The target is a bacterial SCP orthologue domain-containing protein from Actinomycetota.

Target sequence: MVRTAVRFTLEELAERAPGRSVEIRVPPHGAVQAIEGPRHTRGTPPNVVETDGETWLGLVTGRIAWDEAVADGRVRASGERADLGGHVPFGPRFTG

Starting binder sequence: SVREYAESILSTVIAAVMVAFFLGLLRNARVARAIERMFDFAESELSKYRDNPRLDRYPRRYRRAKRFFLEILRQLQ

Co-folded model of the target and the binder:
């Protein structure tokens, strides 16, 4: 059930913010490319977000704040554009 | 704007499904029925934009979200 939820939510991110500027990886369940922006060019680091299924679903539902997950090491964000703070959670913001 | 409205509807329904799923609330018949009514409302509103090229992603996202919700309910019995 976690695999199904992770794959659905990754695909939903790619629909909300289509693009190829950031790769979001949630091993072993799946990965997508998303978010409009410059494609990765030679000589620059790729933009990668990597996390586990529990953390990813927490981000999507708003149980876990993006900045806290990065600070706690639960999300590894590598590259200048690897910031999902404006794209998760999928619903209304829970904090003002 | 119409785009903000469509996004708000989808975001609310998807968030409700995900929160209920994560908290284990989809076994509760009242919760599941409430979410079904949210999908019915979303269908009614989003069908108004079915043929609008600027908004063609919202009907697809709705259908995928509803399919996910129904699959989870089926697995929960």
């Amino acid at each position: 059930m976690v695999r199904t939820a992770v794959r659905f939510t990754l695909e939903e991110l790619a629909e909300r913010a289509p693009g190829r500027s950031v790769e979001i990886r949630v091993p072993p369940h799946g990965a997508v490319q998303a978010i409009e922006g410059p494609r990765h060019t030679r000589g620059t680091p790729p933009n990668v977000v990597e996390t586990d299924g529990e953390t990813w679903l927490g981000l999507v539902t708003g149980r876990i704040a993006w900045d806290e997950a990065v600070a706690d090491g639960r999300v590894r964000a590598s590259g200048e554009r690897a910031d999902l703070g404006g794209h998760v959670p999928f619903g209304p913001r829970f904090t003002g | 704007s119409v785009r903000e409205y469509a996004e708000s509807i989808l975001s609310t329904v998807i968030a409700a499904v995900m929160v209920a799923f994560f908290l284990g609330l989809l076994r509760n018949a009242r919760v599941a029925r409430a979410i079904e009514r949210m999908f019915d409302f979303a269908e009614s509103e989003l069908s108004k934009y079915r043929d609008n090229p600027r908004l063609d992603r919202y009907p697809r996202r709705y259908r995928r979200a509803k399919r996910f919700f129904l699959e989870i309910l089926r697995q929960l019995q």

All structures here are computed, and every effect on binding is a prediction that has not been tested by experiment.

## Mutant 1: Phe68Arg

Problem: What happens when Phe68Arg puts a positive charge in place of an aromatic ring on the binder's third helix?

Solution: Predicted binding is far weaker, and the starting design remains the current lead. Binder Phe68 rests against the target's Thr4, Ala5 and Phe8, while the arginine mutant has no reliable bound arrangement. This largely nonpolar patch probably offers little to compensate a charged group for leaving water.

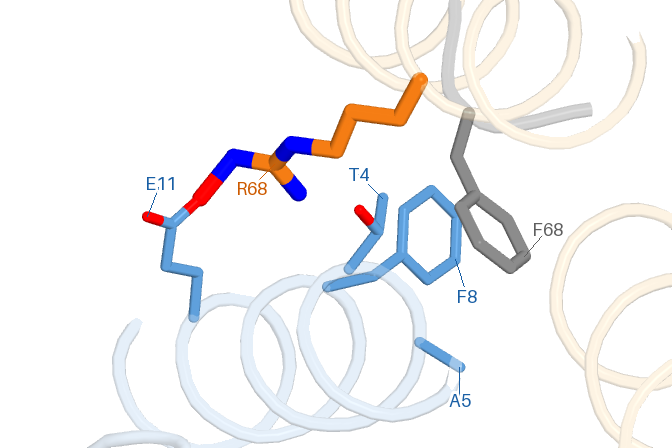
Phe68Arg, with the old side chain in gray, the new one in orange, and target Thr4, Ala5, Phe8 and Glu11 in blue. Dashes in these pictures mark polar contacts in a single prediction; some don't hold up in repeat predictions, and the text doesn't count them.

## Mutant 2: Met18Leu

Problem: Met18Leu trades a flexible hydrophobic side chain on the first helix for a branched one. How does it fare?

Solution: This mutant is a better predicted binder and becomes the current lead. Methionine touches target Phe8, Thr9 and Thr61, of which leucine keeps only Thr9 in this model. Binder Arg57 also loses its salt bridge to target Glu15. The contacts do not explain the gain, though leucine may benefit from having less flexibility to give up on binding.

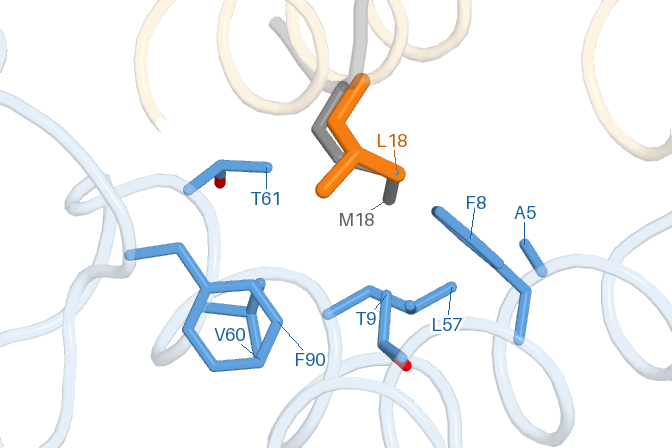
Met18Leu among target residues including Phe8, Thr9 and Thr61.

## Mutant 3: Ser11Met

Problem: How does the first helix respond when Ser11Met makes a small polar residue long and nonpolar?

Solution: The calculation strongly disfavors the edit. Binder Ser11 hydrogen-bonds to target Arg16, and with methionine there the binder cannot be placed with confidence. Losing the hydroxyl and adding bulk are both plausible causes.

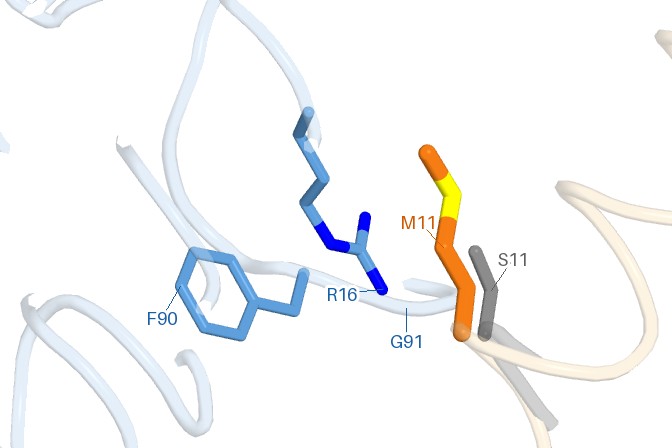
Ser11Met laid onto the current lead's pose, near target Arg16, Phe90 and Gly91.

## Mutant 4: Arg61Gln

Problem: Arg61Gln removes a charge from the third helix but keeps the position polar. What follows?

Solution: The modelled interface deteriorates sharply. Binder Arg61 forms a salt bridge with target Glu12 and leans on Glu15, although it lies near the target's like-charged Arg16. Glutamine keeps the Glu15 contact but offers Glu12 only a hydrogen bond, and a salt bridge from binder Glu7 to target Arg16 disappears too. The charge pairing seems to be worth more than any relief from repulsion.

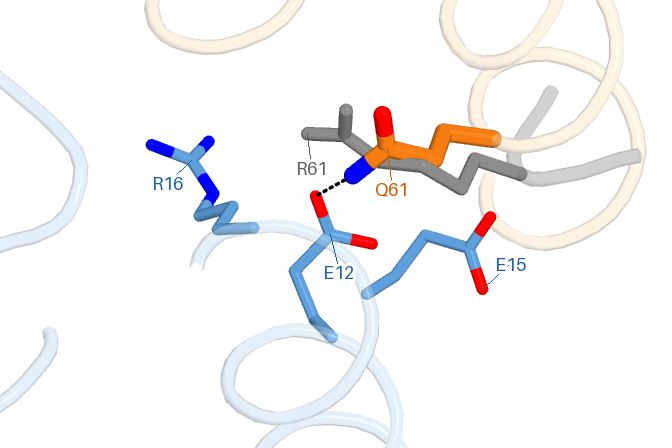
Arg61Gln beside target Glu12, Glu15 and Arg16.

## Mutant 5: Phe22Val

Problem: What comes of Phe22Val, which shrinks a large ring on the first helix to a compact branched group?

Solution: Predicted binding is stronger, so the current lead now carries Met18Leu + Phe22Val. Both the old and the new side chain lie against target Arg63, which leaves the gain without an obvious explanation in the contacts. The position apparently has no need for an aromatic ring.

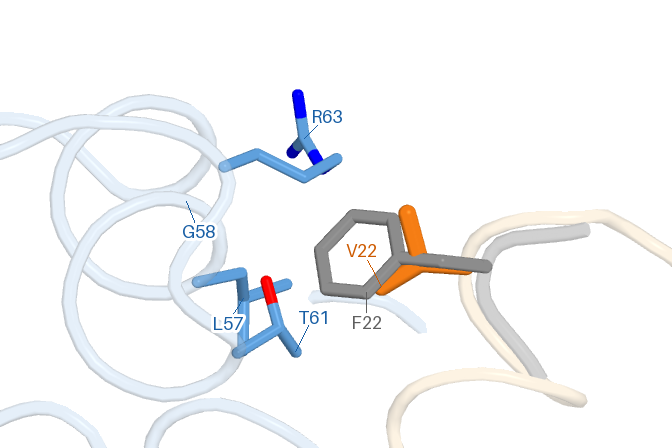
Phe22Val with target Leu57, Gly58, Thr61 and Arg63.

## Mutant 6: Phe68Ile

Problem: Phe68Ile keeps this third-helix position hydrophobic while changing its shape. Which way does the prediction move?

Solution: The mutant is a much poorer predicted binder. Where phenylalanine covers target Thr4, Ala5 and Phe8, isoleucine yields no dependable complex. Hydrophobicity alone seems insufficient, perhaps because a shorter, branched side chain cannot span the same surface as a flat ring.

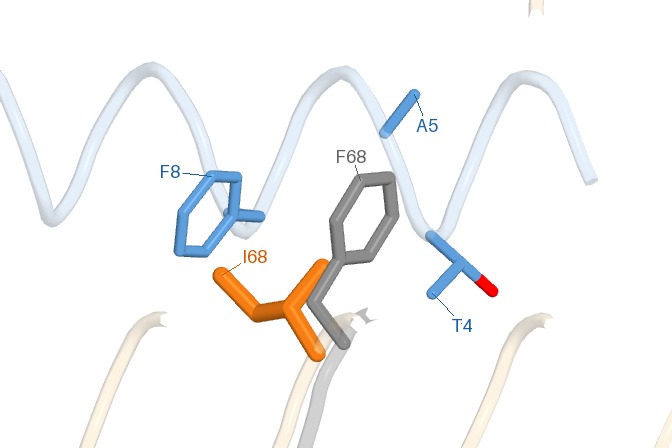
Phe68Ile superimposed on the current lead's pose, facing target Thr4, Ala5 and Phe8.

## Mutant 7: Glu7Trp

Problem: What is the effect of Glu7Trp, a large aromatic residue in place of an acid early in the first helix?

Solution: By the model, this mutant is far less likely to bind. Binder Glu7 makes a salt bridge with target Arg16, and the tryptophan version finds no convincing position on the target. Tryptophan can stack against arginine, but here it appears to be no substitute for a negative charge.

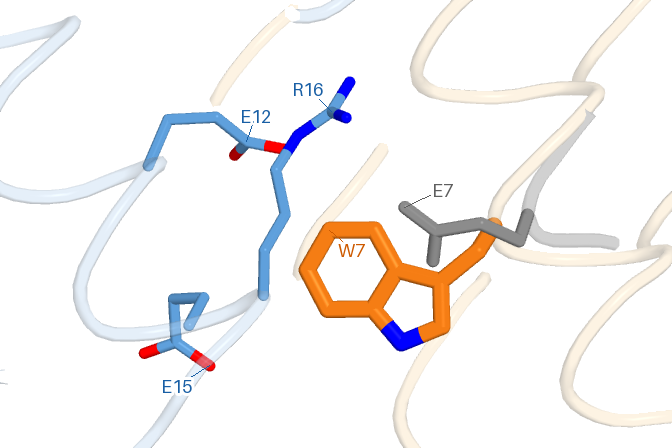
Glu7Trp overlaid on the current lead's pose, with target Glu12, Glu15 and Arg16.

## Mutant 8: Arg64His

Problem: Arg64His brings a shorter, ring-shaped side chain to the third helix. How does it compare?

Solution: Predicted binding is much weaker. Binder Arg64 lies along target Phe8 and Glu11, hydrogen-bonds to the Phe8 backbone, and forms salt bridges with Glu11 and Glu12. With histidine, the binder's placement is uncertain. Being short and mostly neutral, histidine probably supplies neither the reach nor the charge for these acids.

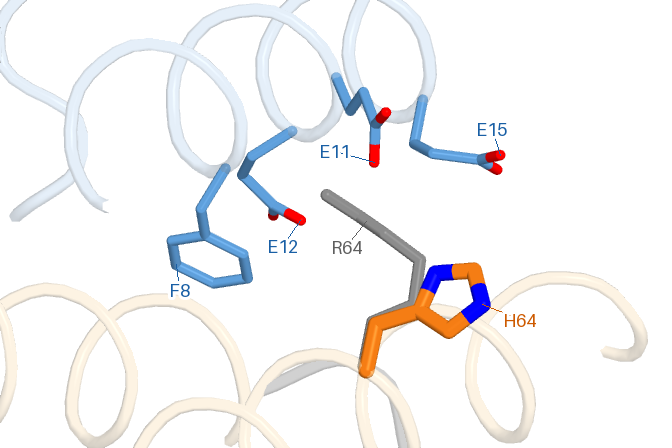
Arg64His laid onto the current lead's pose, beside target Phe8, Glu11, Glu12 and Glu15.

## Mutant 9: Glu7Tyr

Problem: What does Glu7Tyr do, giving the first helix a ring tipped with a hydroxyl?

Solution: It is heavily disfavored by the calculation. The salt bridge to target Arg16 is gone, the tyrosine only grazes target Thr95, and the binder shifts its position. Together with the tryptophan result, this suggests that the acid helps hold the binder in register, although aromatic bulk could also be at fault.

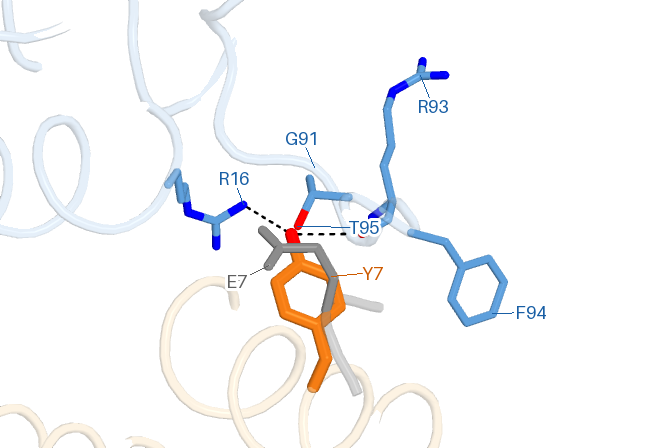
Glu7Tyr near target residues including Arg16, Phe94 and Thr95.

## Mutant 10: Ser11Lys

Problem: Ser11Lys adds a long, positively charged side chain to the first helix. What is the result?

Solution: The result is a far poorer predicted binder, with no trustworthy bound structure. In the current lead, Ser11 hydrogen-bonds to target Arg16 and to the backbone of target Phe90. Lysine may repel that arginine, but since neutral methionine also fares badly, the simpler inference is that the site suits a small polar group.

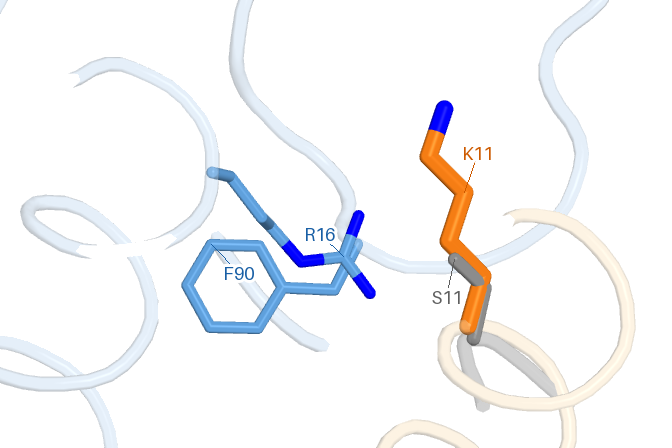
Ser11Lys superimposed on the current lead's pose, next to target Arg16 and Phe90.

## Mutant 11: Ala65Ile

Problem: How does the extra hydrophobic bulk of Ala65Ile play out on the third helix?

Solution: The modelled interface deteriorates greatly. Isoleucine touches target Phe8 as alanine does, and new contacts even appear, from binder Ser11 to target Gly91 and from binder Ile14 to target Phe90. These changes do not account for the decline. One possibility is that the larger residue disturbs how the helix sits over Phe8.

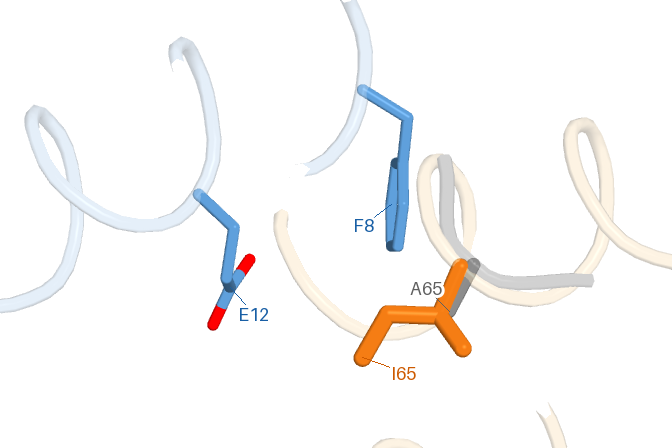
Ala65Ile with target Phe8 and Glu12.

## Mutant 12: Ile14Asp

Problem: Ile14Asp turns a hydrophobic residue in the middle of the first helix into a short acid. How does the model respond?

Solution: It finds the mutant much less likely to bind. Binder Ile14 nestles against target Phe8 and Glu12, whereas aspartate leaves the complex poorly defined. The edit probably removes nonpolar cover from Phe8 while bringing a like charge close to Glu12. Aspartate is also a weak helix former.

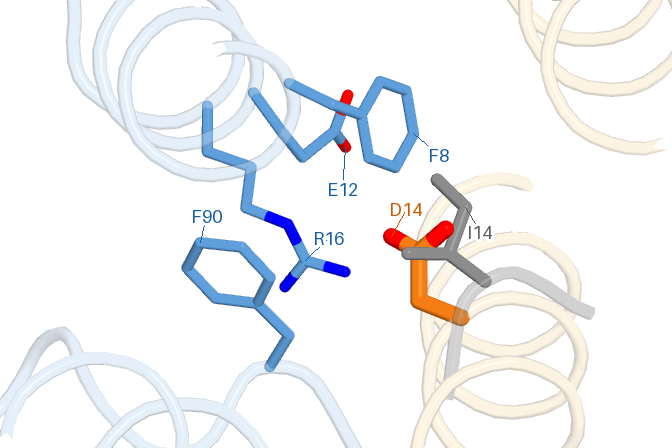
Ile14Asp overlaid on the current lead's pose, among target Phe8, Glu12, Arg16 and Phe90.

## Mutant 13: Phe68Trp

Problem: What if the third helix keeps an aromatic residue but gets a larger one, through Phe68Trp?

Solution: Predicted binding is far weaker, and no credible arrangement replaces the fit of phenylalanine against target Thr4, Ala5 and Phe8. With arginine, isoleucine and tryptophan all disfavored, this patch appears to select for size and shape as well as nonpolar character.

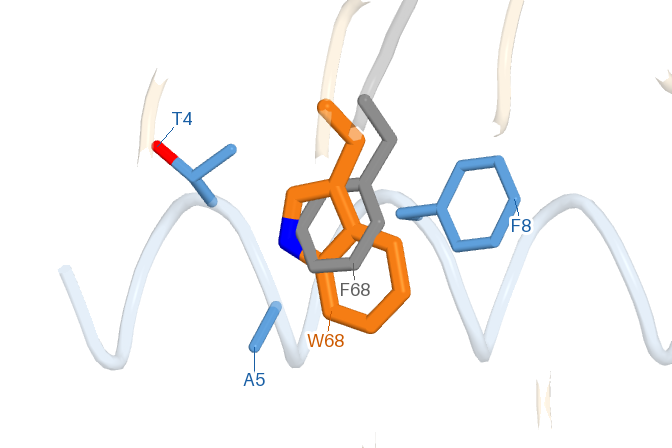
Phe68Trp opposite target Thr4, Ala5 and Phe8.

## Mutant 14: Val22Glu

Problem: Val22Glu replaces a small hydrophobic residue on the first helix with a longer acid. What follows?

Solution: The modelled interface improves, and the current lead becomes Met18Leu + Phe22Glu relative to the start. Valine simply touches target Arg63. Glutamate forms a salt bridge with it, hydrogen-bonds to target Thr61, and rests against both Thr61 and Leu57. This chemical match is the likely source of the gain.

Contacts also adjust elsewhere. Binder Arg64 trades its salt bridge with target Glu12 for packing and a salt bridge with Glu15, and binder Ile72 reaches target Thr4.

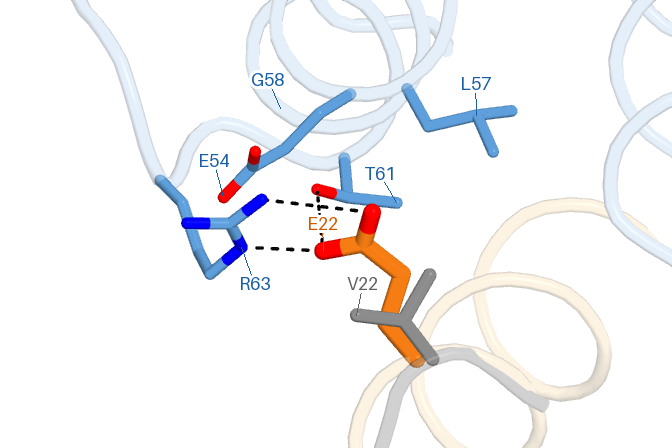
Val22Glu with target residues including Leu57, Thr61 and Arg63.

## Mutant 15: Arg57Val

Problem: What happens when Arg57Val swaps a positive charge on the third helix for a small nonpolar group?

Solution: Predicted binding is about the same, and the edit is not carried forward. Binder Arg57 has no lasting contact with the target in the current lead, and valine merely brushes target Glu15. Binder Arg64 loses its salt bridge to target Glu11 at no evident cost, which suggests that some charge pairs are dispensable.

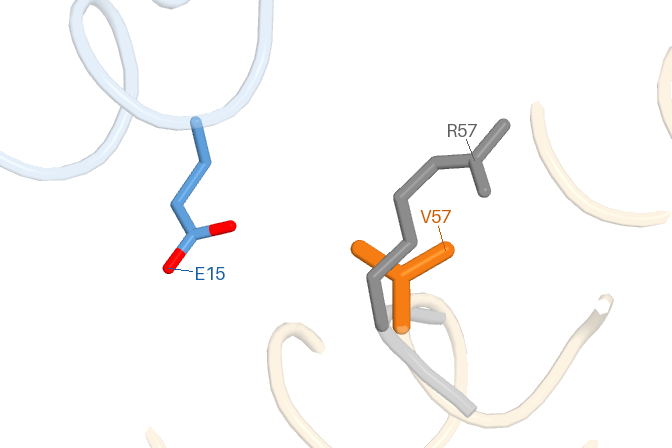
Arg57Val near target Glu15.

## Mutant 16: Ala29Pro

Problem: Ala29Pro restricts the backbone in the binder's second helix. How does it fare?

Solution: The calculation shows no real preference, so the current lead keeps alanine. Neither residue makes a consistent contact with the target. Proline often disrupts helices, but this position seems able to accommodate it.

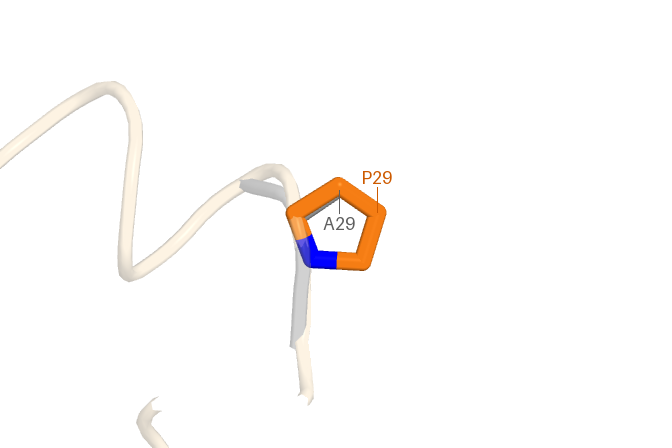
Ala29Pro, with no target residue close enough to be drawn.

## Mutant 17: Leu18Arg

Problem: What is the effect of Leu18Arg, which puts a long, charged side chain on the first helix?

Solution: This mutant is a much poorer predicted binder and is set aside. In the current lead, Leu18 sits against target Phe8 and Thr9, while the arginine version has no well-supported binding mode. Methionine and leucine both give a defined complex, so the likely trouble is forcing a bulky charge into a nonpolar contact.

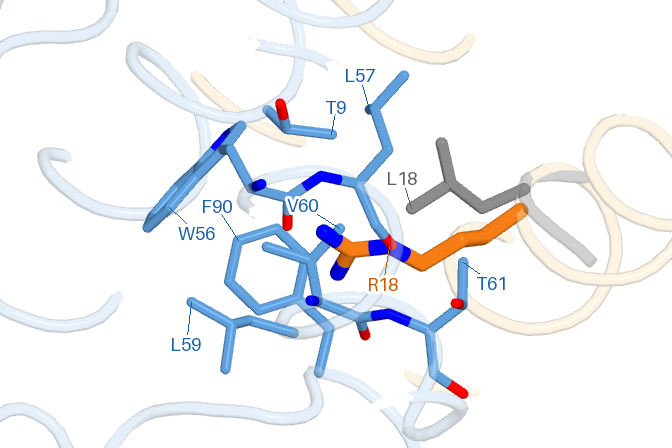
Leu18Arg laid onto the current lead's pose, near target residues including Thr9, Leu57, Val60 and Thr61.

## What this target wants from a binder

The best design overall is mutant 14, Met18Leu + Phe22Glu. It is a far better predicted binder than the start, and its interface is modelled with confidence.

Final binder sequence: SVREYAESILSTVIAAVLVAFELGLLRNARVARAIERMFDFAESELSKYRDNPRLDRYPRRYRRAKRFFLEILRQLQ

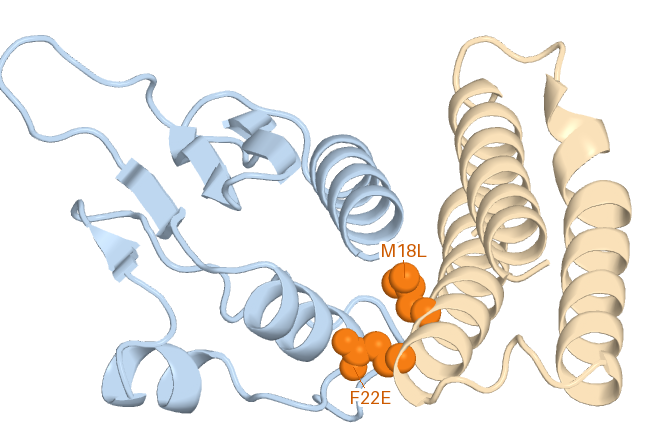
The whole final complex, with the target in pale blue, the binder in pale orange, and the side chains from Met18Leu + Phe22Glu as orange spheres.

The predictions favor a closely fitted hydrophobic center around target Phe8, built from binder Ile14, Leu18, Ala65 and Phe68. They prefer leucine to methionine at position 18, alanine to isoleucine at 65, and phenylalanine to every replacement tried at 68. Binder Phe21, Ile72, Gln75 and Leu76 extend the modelled interface over target Met1, though no edit tests their importance.

Around that center, the predictions favor polar side chains matched to their neighbors. Binder Glu7 and the small Ser11 engage target Arg16, while binder Glu22 meets target Thr61 and Arg63. Binder Arg61 and Arg64, alongside the untested Arg60, bring long, positive side chains to the target's acidic stretch of Glu11, Glu12 and Glu15.

The edits to avoid, by the model, are an acid at binder position 14, arginine at 18 or 68, extra bulk at 11 or 65, aromatic rings at 7, and shorter, uncharged replacements at 61 or 64. Binder positions 29 and 57 look more permissive, since the edits tried there leave predicted binding essentially unchanged.